User: How does this minibinder sit on its target, a DUF1850 domain-containing protein from Phyllobacteriaceae?

Target: MITIQRRRHGILLSAMAALVWACIEATAGQPSGERAADCGWWLDMVRPRSGAPLMRVPLEADRPRFALTYTHSVFRTPVESRYRIVAGAIVQDAEVYTDPGYGMESTTDDPTQRLERIDGHLQLALERPIANLVVRVQAAQNNRLIALEPVDLGQRFGDGPIALRPVRFCPR

Starting binder: DDDDNDPEFYAALEEELKDDPIFKLMMKMLRKFMEKKGLDKLPNGPEIYEKLKRMILKEFYQDNGDFSKLQ

The predicted pose of the binder on its target:
Amino acid sequence: MITIQRRRHGILLSAMAALVWACIEATAGQPSGERAADCGWWLDMVRPRSGAPLMRVPLEADRPRFALTYTHSVFRTPVESRYRIVAGAIVQDAEVYTDPGYGMESTTDDPTQRLERIDGHLQLALERPIANLVVRVQAAQNNRLIALEPVDLGQRFGDGPIALRPVRFCPR
Amino acid sequence: DDDDNDPEFYAALEEELKDDPIFKLMMKMLRKFMEKKGLDKLPNGPEIYEKLKRMILKEFYQDNGDFSKLQ
Repeated sequence: MITIQRRRHGILLSAMAALVWACIEATAGQPSGERAADCGWWLDMVRPRSGAPLMRVPLEADRPRFALTYTHSVFRTPVESRYRIVAGAIVQDAEVYTDPGYGMESTTDDPTQRLERIDGHLQLALERPIANLVVRVQAAQNNRLIALEPVDLGQRFGDGPIALRPVRFCPR
Repeated sequence: DDDDNDPEFYAALEEELKDDPIFKLMMKMLRKFMEKKGLDKLPNGPEIYEKLKRMILKEFYQDNGDFSKLQ
């Protein structure tokens, strides 16, 4: 008796809570819906000649940045090119190489080179605007985009050129 | 047909990149790579150097990725 009436009351409250919960989930992705100011920079990937869309990925909201990684065709070692979005433009701020061990440690003796040895890597610090960023994907080079999540570009899209373009996007 | 760009393309790209900090580092690394492998001492060392330099230029062009620069 009490359990049945409590269940009817609980069912009513649960139905109201479920409707509110369902409406919130159905209408929103509520953090995005409530925050029109949650517009941010995203990265569009397209085929450069045809403009065919491939994928759009989110970037970090407060510090929109990404990296491209690949195996260097001559040295056969990993390379990481680092970028950020500044006022709607792509700016490269680092290039990171595996330290070849060939006596490249003289970066401290050359004030014109912003090159540091860090944990078995050579990091070249940059501030380089990139007007049109295109990566040519080749299976042997293991091309990856590192944004919030990694994307294996070869596995996902096959060989060929991919243009990366910053877009301002509000995912409501 | 290996569609290597013509020699004038590579020469123009190298001239554009001669003061680029990434390209300068890549050329330093290539020189050291050649020395470590003993390739600089081979009779065809200069030919090997030019082929590897072209591979670096091609990789650099792909990384900076503007096909419109080539017209």

Model: All structures and binding outcomes here are computed, not measured. The binder's second helix lays Ile22, Leu25, Met26, Met29 and Phe33 across a largely hydrophobic target surface that includes Phe75, Tyr97 and Leu126. Its third helix rests on target Val74, with binder Glu59 hydrogen-bonding to target Ser73 and Gln141.

User: Does Leu30Trp hurt the binder's binding?

Model: Yes, it is predicted to hurt. Leu30, in the second helix, only grazes target Phe75. The mutant cannot be placed reliably, so contacts offer no explanation.

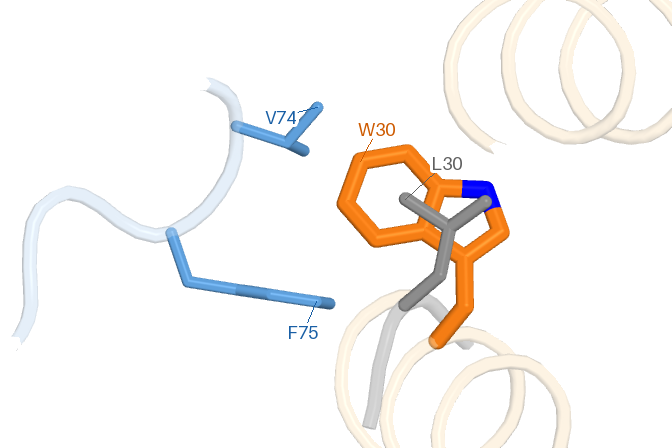
Leu30Trp near target Val74 and Phe75, with the old side chain gray, the new one orange and target residues blue. Each close-up shows one of several predicted models, with close polar atoms joined by dashes; the text goes by what most predictions agree on, which may be fewer bonds.

User: Explain what Lys36Phe does to binding.

Model: It leaves predicted binding about the same. Either side chain lies against target Tyr102, and the ring brings no evident advantage.

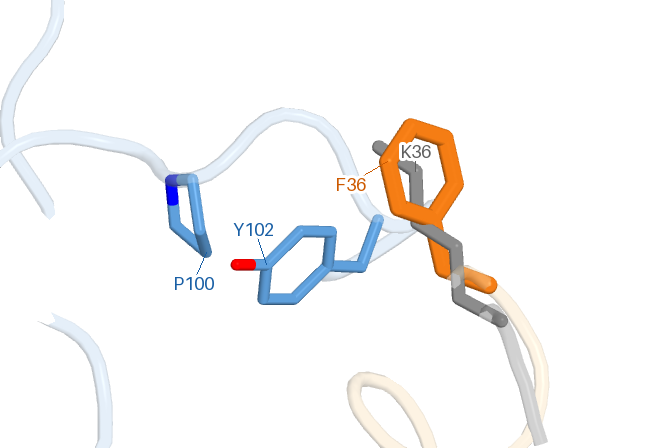
Lys36Phe beside target Pro100 and Tyr102.

User: Is Ile22Met an improvement or a regression over the running best?

Model: Neither; it is predicted to perform on par. Methionine keeps the contacts with target Glu95, Leu126 and Arg128 and adds Leu124, without apparent benefit.

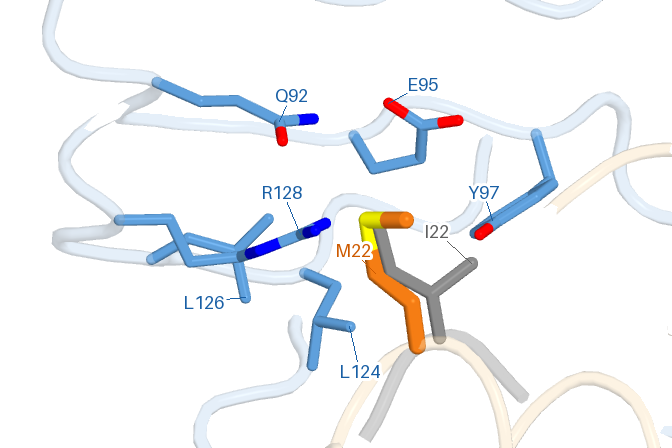
Ile22Met among target Glu95, Leu124, Leu126 and Arg128.

User: Does Ser68Leu hurt binding?

Model: No, modelled binding is essentially unchanged. The binder shifts, but neither residue at this loop position holds a lasting contact with the target.

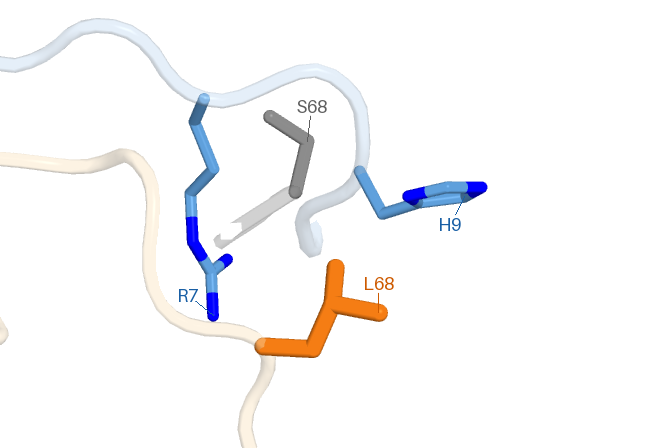
Ser68Leu near target Arg7 and His9, with the old binder overlaid on the new pose.

User: What does Glu59Asp do?

Model: It greatly enhances predicted binding and becomes the running best. Aspartate keeps the hydrogen bonds to target Ser73 and Gln141, while also packing against Ser73 and bonding to its backbone. Binder Tyr61 gains hydrogen bonds and packing with target Arg136. The shorter side chain probably lets the third helix settle closer.

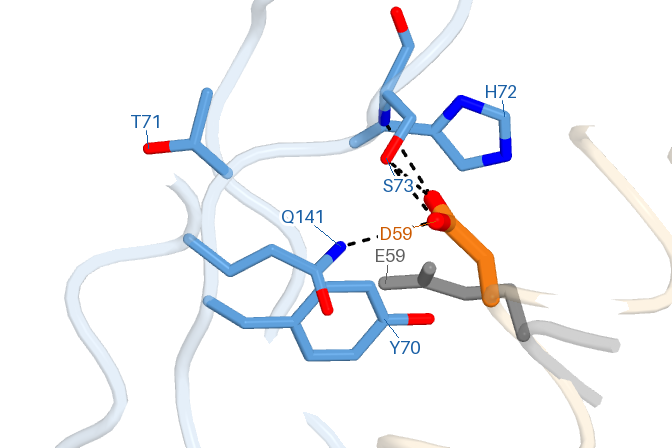
Glu59Asp with target His72, Ser73 and Gln141.

User: Is Phe33Trp an improvement or a regression?

Model: A predicted regression. Tryptophan keeps target Phe75 and reaches Tyr102, but binder Tyr61 loses its hydrogen bonds to target Arg136. The larger ring may unsettle the neighbouring helix.

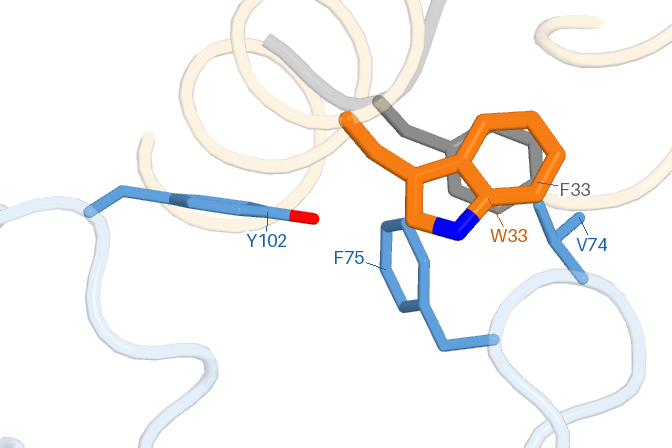
Phe33Trp beside target Val74, Phe75 and Tyr102.

User: Does Met55Asp hurt binding?

Model: Yes, computed binding weakens. Methionine, in the third helix, covers target Ser73 and Val74, whereas aspartate hardly reaches Val74. Binder Asp59 also loses bonds to target Gln141 and the Ser73 backbone. A short, charged group seems ill suited beside the nonpolar valine.

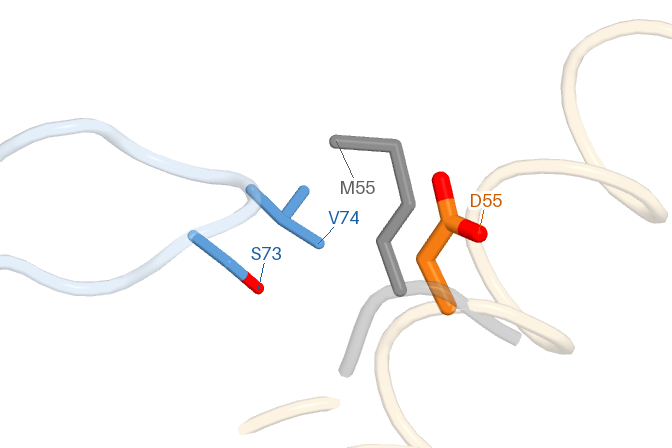
Met55Asp next to target Ser73 and Val74.

User: Explain the effect of Ile22Phe/Gly65Tyr.

Model: It impairs predicted binding. Phenylalanine trades target Leu126 for Val79, Tyr97 and Leu124, and the binder shifts. Its loop glycine skims the target around Asn132, while tyrosine finds no stable partner. Added bulk at either position could be responsible.

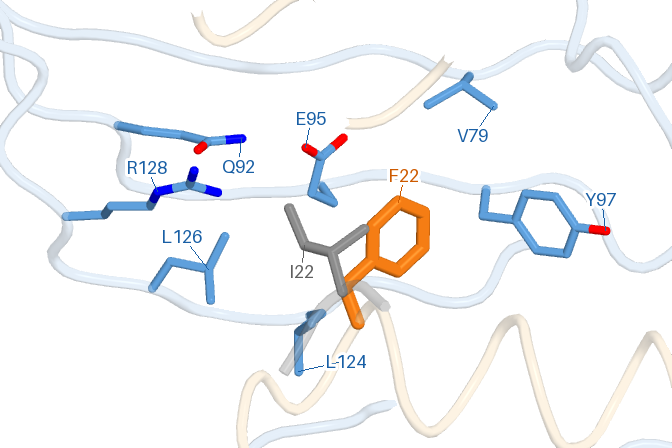
Ile22Phe among target Val79, Glu95, Tyr97, Leu124 and Leu126.

User: Is Gln62Asn an improvement or a regression?

Model: A predicted improvement, and the new running best. Both third-helix residues pack against target Arg136 and share a backbone-to-backbone hydrogen bond with it, but asparagine drops the contact with target Gln138. The contacts do not clearly explain the gain.

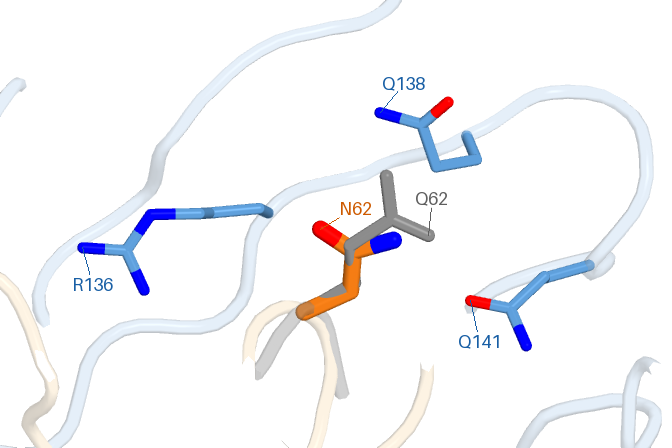
Gln62Asn with target Arg136, Gln138 and Gln141.

User: Does Phe33Tyr hurt binding?

Model: No, expected binding is essentially unchanged. Tyrosine gives up target Val74 and Tyr102 but stays on Phe75, which may suffice for a ring of this size.

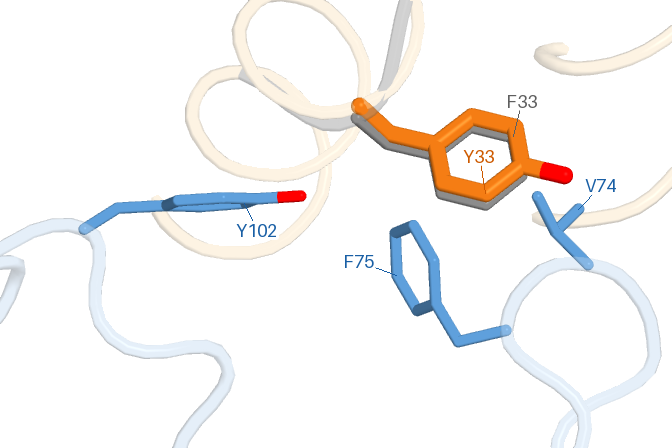
Phe33Tyr beside target Val74, Phe75 and Tyr102.

User: What does Met26Phe/Asn62Glu do?

Model: It severely impairs predicted binding. Binder residue 26 moves from target Tyr97 to His72 and Phe75. Glutamate still bonds to target Arg136, but the backbone-to-backbone pairing is gone, and binder Asp59 loses its bond to the backbone of target Ser73. Neither mutation can be blamed alone.

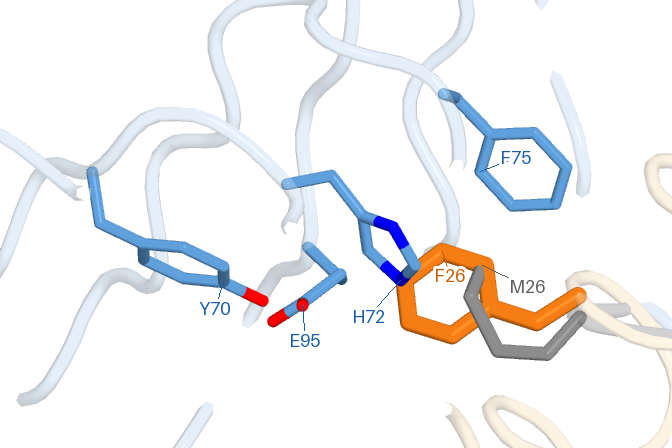
Met26Phe near target His72 and Phe75, with the old binder overlaid on the new pose.

User: Is Met26Leu an improvement or a regression?

Model: Neither; the prediction is on par. Leucine leans on target Tyr97 as methionine does, consistent with a conservative hydrophobic swap.

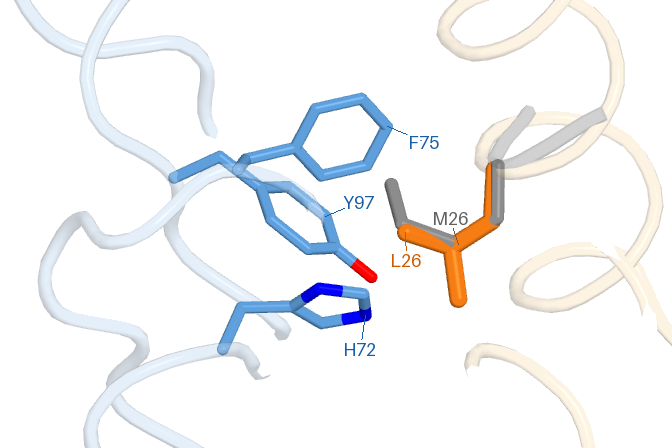
Met26Leu with target His72, Phe75 and Tyr97.

User: Does Lys32Tyr/Asp59Lys hurt binding?

Model: Yes, modelled binding suffers. The binder shifts, and its second-helix residue 32 leaves target Tyr102 for Pro100, Gly103 and Met104. Lysine at 59 keeps a bond to target Gln141 but loses those to Ser73. That long, charge-reversed side chain is a plausible cause, though the pair does not isolate it.

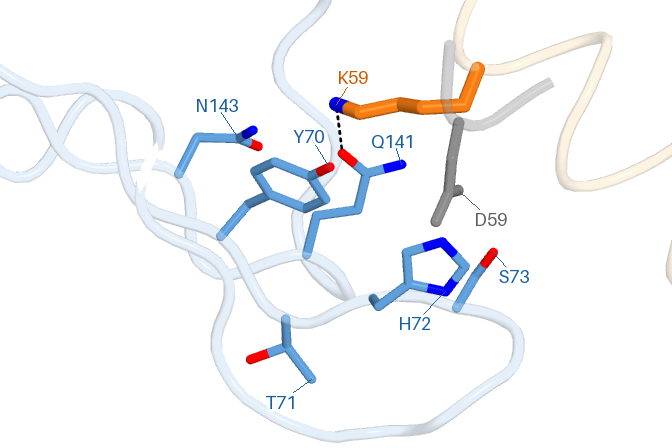
Asp59Lys near target Tyr70, Ser73 and Gln141.

User: Explain what Leu25Ala/Lys28His does.

Model: It impairs predicted binding. Leucine spans target Tyr97, Leu115 and Leu124, while alanine reaches only Leu115. One helical turn along, histidine bonds to target Gln113, replacing lysine's hydrogen bond to Thr107 and salt bridge with Asp109. Either loss could matter.

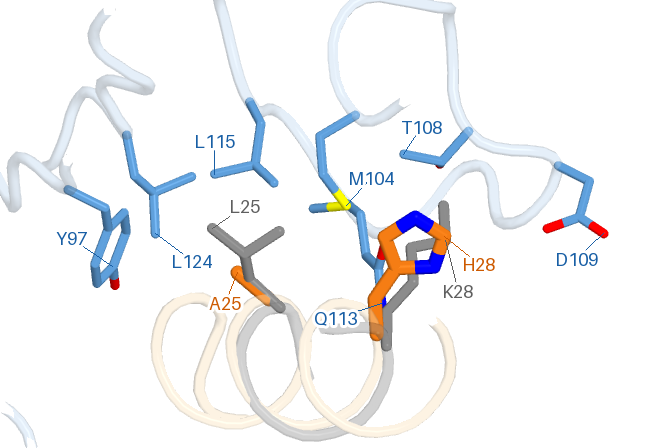
Leu25Ala/Lys28His among target Tyr97, Asp109, Gln113, Leu115 and Leu124.

User: Is Leu25Pro/Asp63Ile an improvement or a regression?

Model: Neither; computed binding is comparable. Proline exchanges leucine's contacts for target Thr108. In the third helix, isoleucine stays on target Tyr70 but cannot keep aspartate's hydrogen bonds to Gln141 and Asn143. The tie is surprising, since proline also tends to disrupt helices. New packing by binder Met26 and Met29 may compensate.

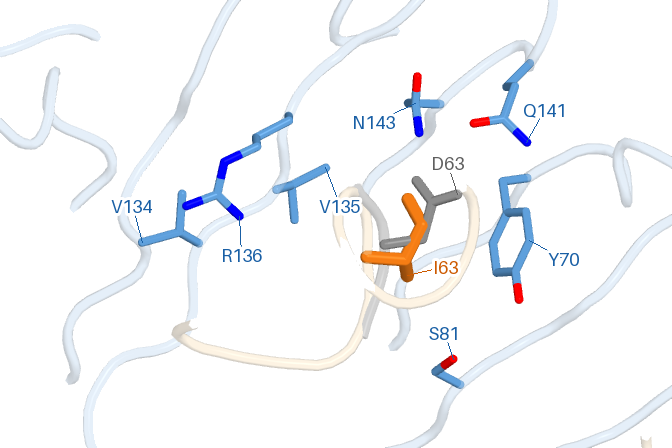
Asp63Ile beside target Tyr70, Gln141 and Asn143.

User: Does Met26Glu/Asp63Asn hurt binding?

Model: No, it is predicted to help, and this mutant becomes the running best. Glutamate still lies on target Tyr97 and adds hydrogen bonds to it and His72, despite the like charge of target Glu95 nearby. Asparagine preserves aspartate's contacts with target Tyr70, Gln141 and Asn143. The new bonds, the charge removed at 63, or both may contribute.

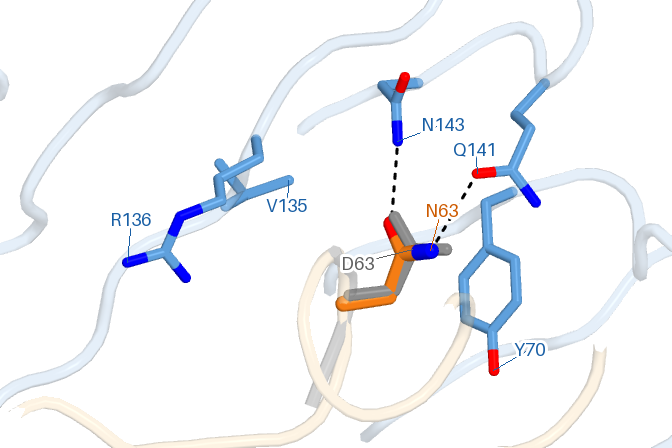
Asp63Asn beside target Tyr70, Gln141 and Asn143.

User: What does Ile22Val/Lys36Ala do?

Model: It leaves predicted binding about level. Valine retains target Glu95, Leu126 and Arg128, and alanine still meets target Tyr102, so the extra length seems dispensable.

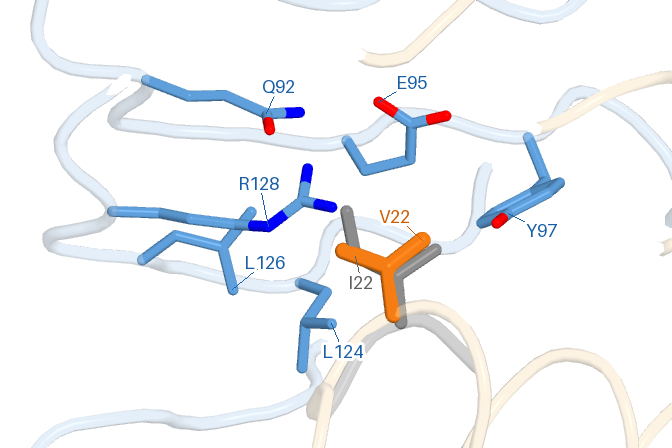
Ile22Val among target Glu95, Leu126 and Arg128.

User: Is Pro21Tyr an improvement or a regression?

Model: Neither; it is expected to bind similarly. Proline, early in the second helix, rests on target Leu126, while tyrosine only brushes Leu124 and Leu126. This contact appears to contribute little.

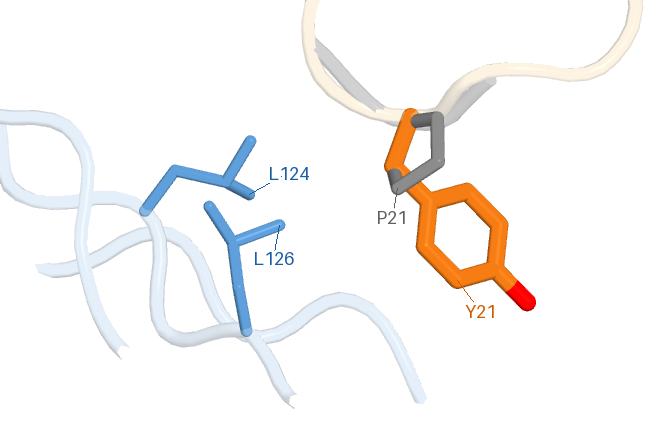
Pro21Tyr near target Leu124 and Leu126.

User: Which design comes out best overall?

Model: The one carrying Met26Glu/Glu59Asp/Gln62Asn/Asp63Asn. It is predicted to bind far better than the start, with a confidently modelled interface.

Final binder: DDDDNDPEFYAALEEELKDDPIFKLEMKMLRKFMEKKGLDKLPNGPEIYEKLKRMILKDFYNNNGDFSKLQ

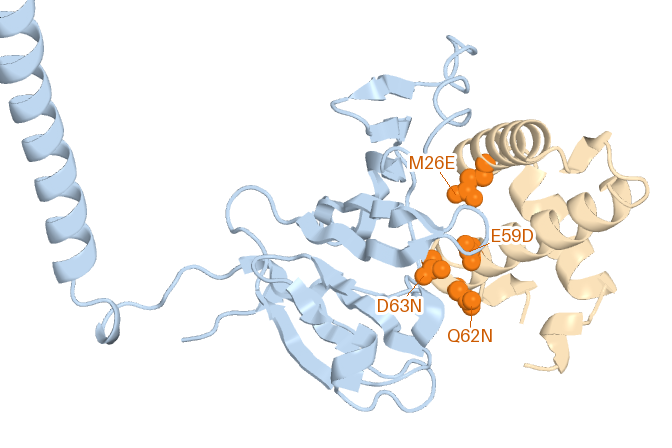
The final complex, with the target pale blue, the binder pale orange and side chains that differ from the start as orange spheres.

User: What does this target want from a binder?

Model: The predictions favor short polar side chains on the binder's third helix, above all Asp59 against target Ser73 and Gln141, then Asn62 alongside target Arg136. Nearby, they prefer nonpolar Met55 over target Val74.

On the second helix, they favor keeping an aliphatic residue at 22 and phenylalanine or tyrosine at 33, facing target Phe75. Binder Leu25 and Met29 supply hydrophobic packing around target Tyr97, though Leu25 is replaceable in one pairing. Binder Glu26, bonding to target His72 and Tyr97, is supported only together with Asn63. Binder positions 21, 36 and 68 tolerate the substitutions tried.

The predictions argue against tryptophan at 30 or 33 and aspartate at 55. They also disfavor, as pairs, Ile22Phe/Gly65Tyr, Lys32Tyr/Asp59Lys, Leu25Ala/Lys28His and especially Met26Phe/Asn62Glu.